# A nanobody at the surface of a helix-turn-helix regulator

An arginine projects from a helix of the target, a helix-turn-helix transcriptional regulator from Bacillales, with a tyrosine and lysines nearby. The starting nanobody surrounds this arginine with CDR1 and CDR2, while CDR3 reaches toward neighboring loops. Every structure and change in binding described here comes from computation, not experiment.

Target, possibly one domain of the protein: MMNEYCDAVIKNSTRHLSPVVKKAVDYIHLHLDHSLSLNEIAAILHVNSSHLSRKFKQDMNMTIIDYINQRRVEEAKLYLQRGNISITEIAFMVGFNDLNYFTRVFKKFTSFTPSQYMKSEQDI

Starting nanobody: QVKLQESGGGLVQPGESLTLSCAVSVRINDYYFLGWYRQAPGKQREMVASIDGDGSPLYLDSVKGRFTVSRDNTKNTVKLQMNSLKPEDTAIYYCNAVDTSNAGGKNYWGQGTQVTVSS

In silico complex, binder last:
Amino acid sequence: MMNEYCDAVIKNSTRHLSPVVKKAVDYIHLHLDHSLSLNEIAAILHVNSSHLSRKFKQDMNMTIIDYINQRRVEEAKLYLQRGNISITEIAFMVGFNDLNYFTRVFKKFTSFTPSQYMKSEQDI
Amino acid sequence: QVKLQESGGGLVQPGESLTLSCAVSVRINDYYFLGWYRQAPGKQREMVASIDGDGSPLYLDSVKGRFTVSRDNTKNTVKLQMNSLKPEDTAIYYCNAVDTSNAGGKNYWGQGTQVTVSS
């Protein structure tokens, strides 16, 4: 599925990541549920934000914001599979500040709304 | 600080049309998701329509085919064309913007405009 494809792509391409992009990925994974922006990450890494943006897209084939949100969606899937936390709470827990935006991002990466995803997992 | 100002609300008869407009105080670009929510008395606020940075709309099922959301990035506006209005469309309508240049989005709201459809 999408998660396995993303994992395989990341695994194969981490050997080719520039140092700044590797550091950004590591920072993102450690702080995934916090406020994250290009400017904040660039400041933490002591690099120019335009440079980070360009190198990240070059190495990862997606924007740094899309990458962060994709990782958050993957985490949200795990909570949705358990079925014991509301969709609104899940969005908040994984770092979204708006349920409608979470729903759009989730659908962008999974082809399902969070509600549809939860139903499809439970019907099997 | 993003400011949103709605206009175009009012009192109409069933079957009539209204156009809501929202002026956005900043340049809207592909990082802004824009939309309209409504809240009827005693009900929770609900998304009516949204339009992403690529111009892809999403609608509440009960308004599909009757409502059309659009954006004009050069005029910094988002509009909601509401056709075939029904009494159940009566609500305060709020303009919404989500700045997606921050992961997780940063949310902004207008003050709302009343739409009343006579029963």

Numbering runs sequentially along each chain rather than by an antibody scheme. Edits are always to the binder, and each design is compared with the parent sequence, the best one so far.

## The tip of CDR3

The first design changes A to S at position 103. The alanine rests against target L36 and I68, and its backbone hydrogen-bonds to L36 and R72. The design ranks worse, with no reliable predicted placement. A hydroxyl may be poorly suited to these hydrocarbon surroundings.

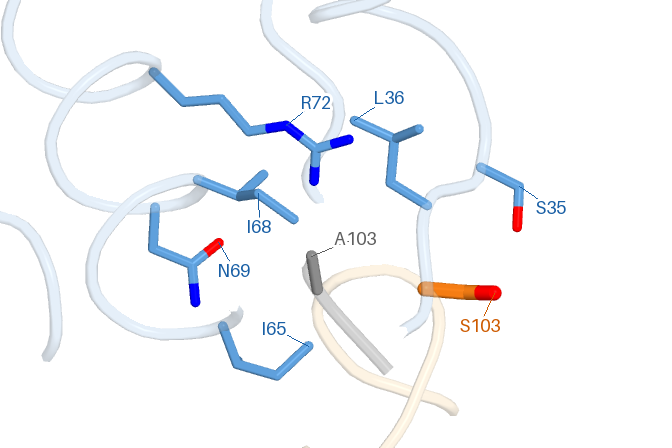
A to S at position 103, overlaid on the parent pose near target L36, I68 and R72, with the old side chain gray, the new one orange and target residues blue. Only one of the repeated predictions is pictured each time, with dashes for its possible hydrogen bonds; the text goes by what most predictions agree on, which may be fewer bonds.

The next edit replaces the same alanine, A to T at position 103. It too ranks worse, and its pose is uncertain. Serine and threonine both add bulk and a hydroxyl, which suggests that the spot suits a small, nonpolar side chain.

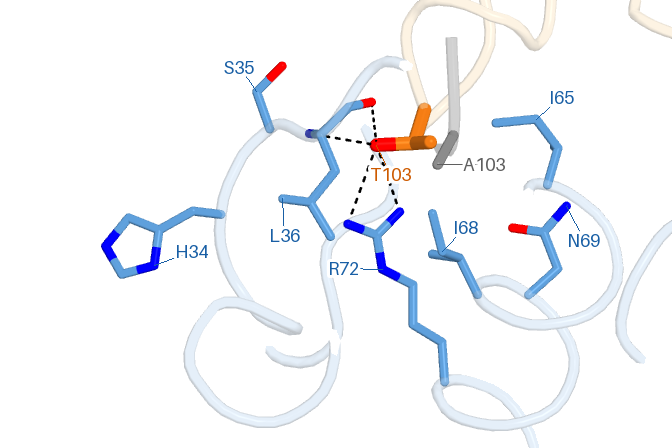
A to T at position 103, with target L36, I65, I68 and R72.

## CDR2 and CDR3 around the target's R104 and Y101

One design pairs S to R at position 56 with G to R at position 104. The serine makes a backbone hydrogen bond to target R104, and the glycine's backbone bonds to target N69 and N97. The pair ranks worse and yields no trustworthy pose. Positive charge near a target arginine could be unfavorable, as could a long side chain in place of glycine, but the effects cannot be separated.

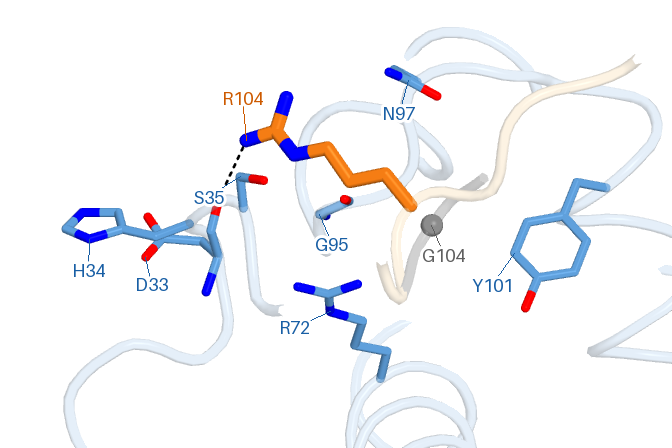
G to R at position 104, with target R72, G95, N97 and Y101.

Next come D to F at position 52 and T to P at position 100. The aspartate forms a salt bridge with target R104, and the threonine lies against target Y101. The result ranks worse, with its placement unresolved. Phenylalanine cannot supply the charge and proline restricts the backbone, so either might contribute.

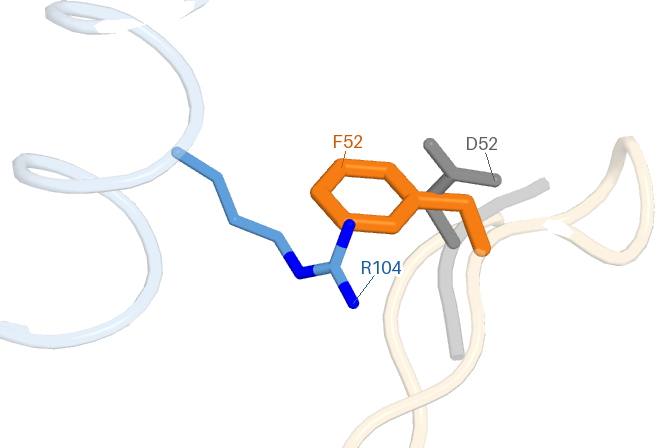
D to F at position 52, overlaid on the parent pose beside target R104.

D to E at position 52 and S to Y at position 56 together alter the salt bridge and the backbone bond to target R104. This design ranks worse, again without a dependable pose. Keeping the negative charge is not enough here, perhaps because the longer acid or the added ring fits poorly.

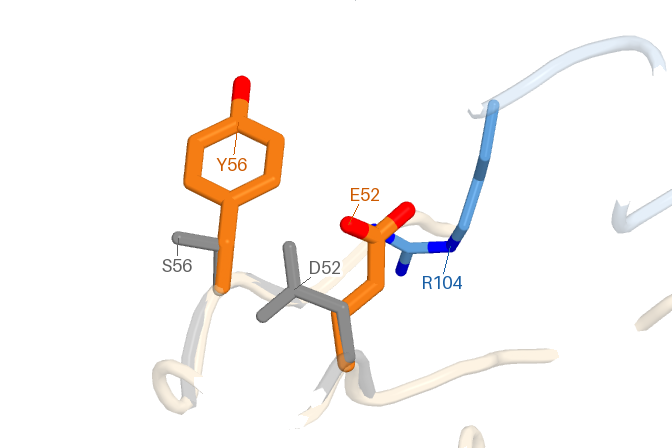
D to E at position 52 and S to Y at position 56, overlaid on the parent pose beside target R104.

Another design combines D to F at position 52 with N to Y at position 107, replacing the acid beside target R104 and an asparagine that hydrogen-bonds to target D98. It ranks worse, and the model cannot place it with confidence. Large rings may be awkward substitutes for these compact polar groups.

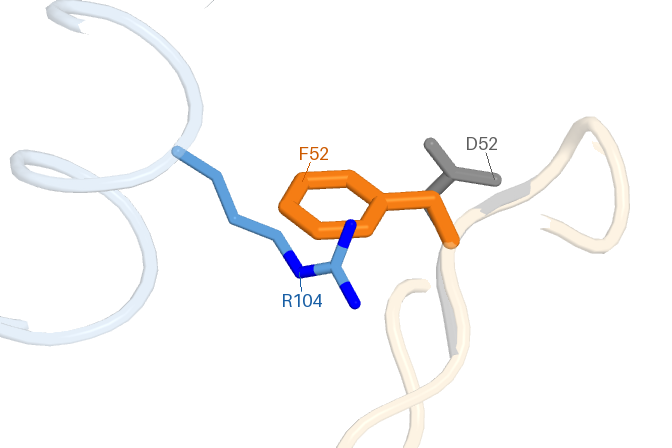
D to F at position 52, overlaid on the parent pose next to target R104.

D to Q at position 52 and L to W at position 58 change residues that both lie against target R104. The combination ranks worse and has no well-defined pose. Lost charge or added bulk could be responsible. Since none of these designs edits position 52 alone, the aspartate's own contribution stays uncertain.

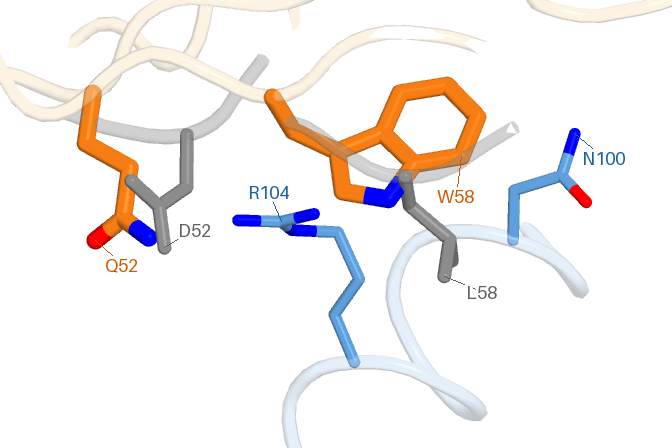
D to Q at position 52 and L to W at position 58, with target N100 and R104.

A single edit, T to M at position 100, replaces the threonine touching target Y101. It ranks worse, leaving the placement in doubt. Methionine often suits an aromatic neighbor, but this position may prefer a short, branched side chain or need its hydroxyl.

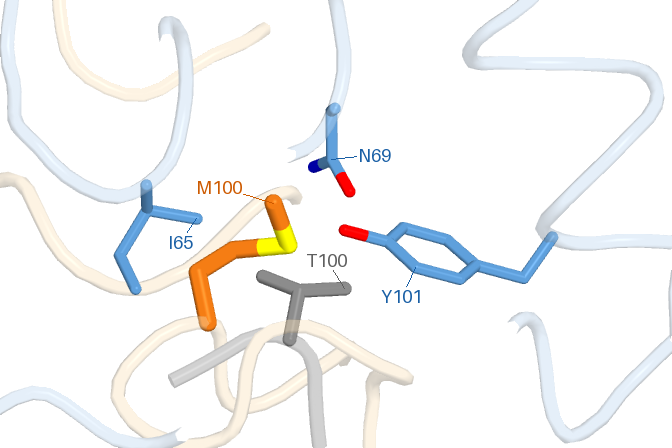
T to M at position 100, with target I65, N69 and Y101.

## CDR1 and the edge of the site

The next design changes Y to F at position 31 and S to N at position 101. The tyrosine has no lasting target contact, and the serine only grazes target I65. This pair ranks better and becomes the parent sequence.

Binder F31 still has no steady contact, and binder N101 merely brushes target S37 and N39. The pose shifts, however: binder Y32 now meets target I65 and hydrogen-bonds to D66, while binder D52, S56 and L58 give up their salt bridge, backbone bond and packing with target R104. The gain may come from this reseating, though the edited residues' own contacts do not explain it and neither edit can be credited alone.

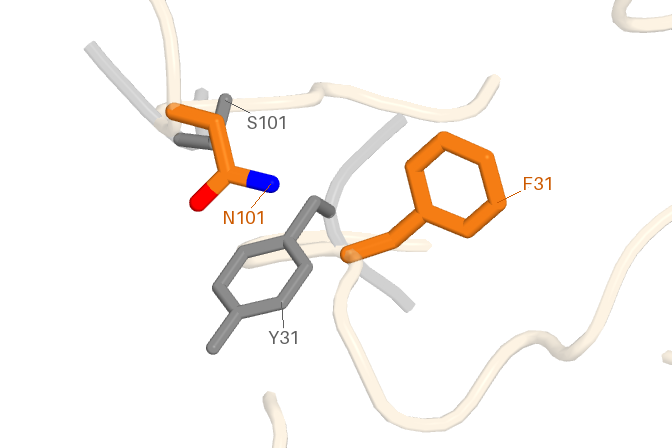
S to N at position 101 and Y to F at position 31, with no target residue near enough to draw.

On this new parent, Y to F at position 32 accompanies L to Y at position 34. The tyrosine lies against target I65, D66 and Y101 and hydrogen-bonds to D66 and N69; the leucine's backbone bonds to target R104. The design ranks worse. The pose moves, neither new residue keeps a steady contact, and binder F33 leaves target V105 and K108. New hydrogen bonds from binder Y37, G104 and G105 apparently do not make up for the loosening of CDR1.

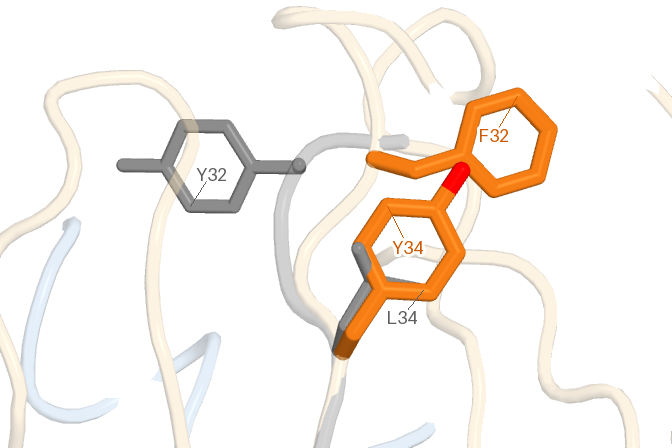
Y to F at position 32 and L to Y at position 34, with the old binder overlaid on the new pose and no target residue in drawing range.

## The target's lysines and the polar patch at D66

The edit L to D at position 58 replaces a leucine that now rests against target K108. The design ranks better and is carried forward. The aspartate lies along target K107 and forms a salt bridge with it, while binder Y59 and D61 lose their bonds to that lysine. An acid plausibly complements this positively charged helix better than a hydrocarbon does.

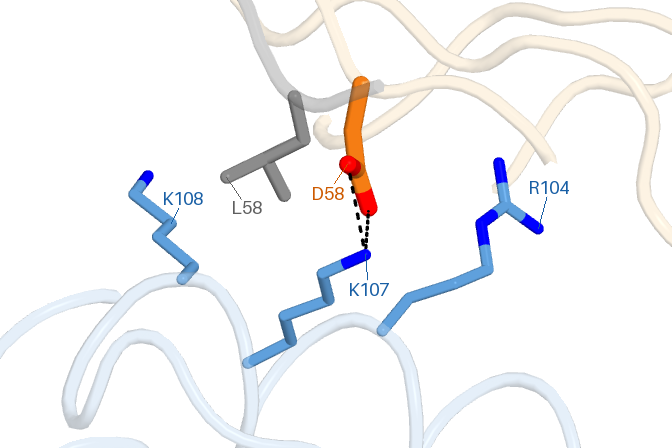
L to D at position 58, with target R104, K107 and K108.

Y to F at position 32 now appears alone, removing the hydroxyl from the tyrosine that touches target I65 and Y101 and bonds to D66 and N69. It ranks worse. The phenylalanine holds no steady contact, and binder F33 again parts from target V105 and K108, although binder D52 regains its salt bridge with target R104. The hydroxyl probably anchors the ring, and with it this stretch of CDR1.

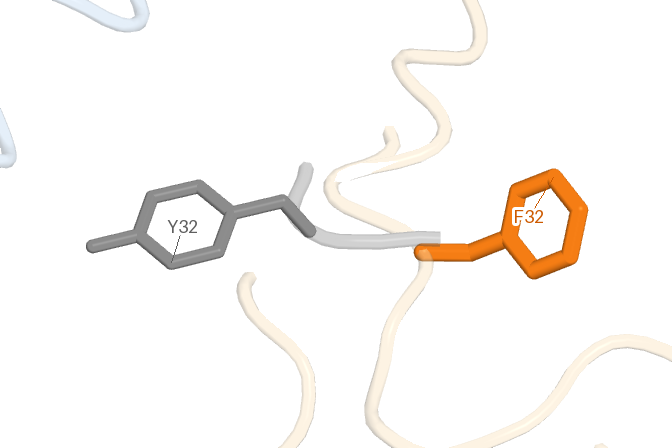
Y to F at position 32, with the old binder overlaid on the new pose and no target residue close enough to show.

## CDR3 against the target's loops

N to D at position 102 alters a residue that only skims target S35, L36, S37 and I65. This design ranks better and takes over as the parent sequence. The aspartate settles against target S35 and hydrogen-bonds to it. Elsewhere, binder T100 gains contact with target I65 and Y101, and binder Y32 bonds to target K108. A carboxylate is a stronger hydrogen-bond acceptor than an amide of similar size, which may steady the loop.

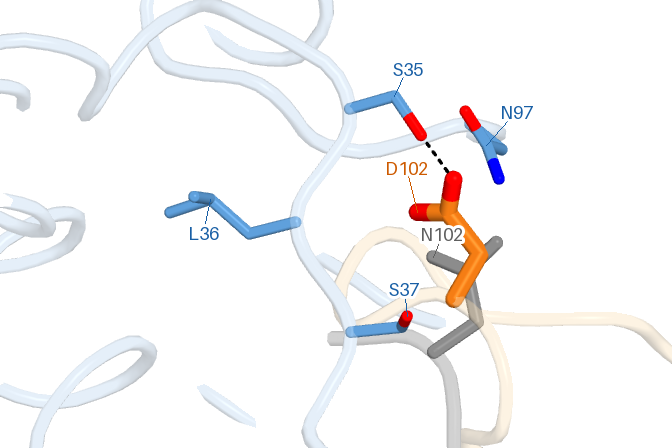
N to D at position 102, with target S35, L36, S37 and N97.

G to F at position 105 puts a ring on a glycine whose backbone bonds to target N97. The design ranks worse. The ring reaches target D98 and Y101, but the N97 bond disappears, as do the bonds from binder D102 to target S35 and from binder A103 to target L36. The added bulk seems to displace the CDR3 tip.

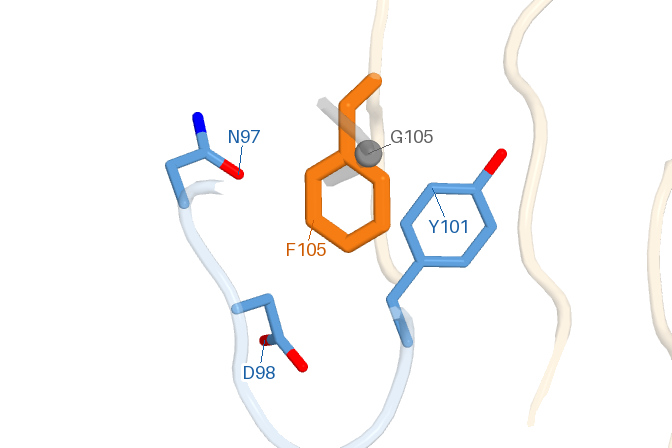
G to F at position 105, with target N97, D98 and Y101.

D to E at position 58 and G to E at position 105 replace the acid paired with target K107 and the glycine bonded to target N97. Together they rank worse. Binder E58 makes only glancing contact with target K107 and K108, without the salt bridge. Binder E105 touches target Y101, but CDR3 again loses its hold on target S35 and L36, and binder D54 approaches the like-charged target D66. Either edit could be responsible, though the CDR3 losses echo those seen with phenylalanine at 105.

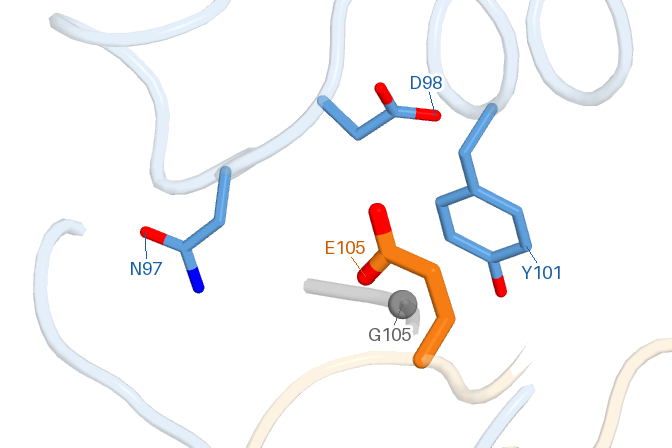
G to E at position 105, with target N97, D98 and Y101.

## What the target wants

The best design carries Y to F at position 31, L to D at position 58, S to N at position 101 and N to D at position 102. It ranks far better than the start, with a confidently predicted interface.

Final nanobody: QVKLQESGGGLVQPGESLTLSCAVSVRINDFYFLGWYRQAPGKQREMVASIDGDGSPDYLDSVKGRFTVSRDNTKNTVKLQMNSLKPEDTAIYYCNAVDTNDAGGKNYWGQGTQVTVSS

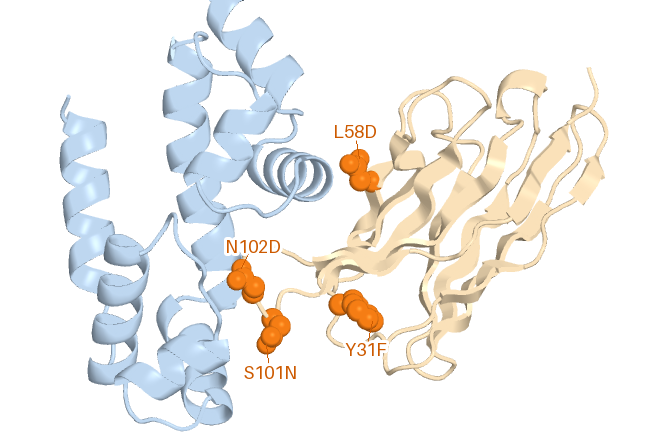
The final complex, with the target pale blue, the binder pale orange and the changed side chains as orange spheres.

The predictions favor aromatic residues in CDR1: tyrosine at binder position 32, bonding to target D66, N69 and K108, and F33 spread across target Y101, R104, V105 and K108. Target R104 takes hydrogen bonds from binder Y37, S50 and N96, while the target's K108 and K107 pair with short acids at binder positions 52 and 58.

In CDR3, the predictions favor compact residues: threonine at 100 against target I65 and Y101, aspartate at 102 for target S35, and alanine at 103 against target L36 and I68. Glycines at 104 and 105 bring the backbone up to target N97, and binder N107 bonds to target D98. The changes to avoid are removing the hydroxyl at binder position 32, adding one at 103, and placing bulky side chains at 100 or 105, even when a larger residue offers new contacts.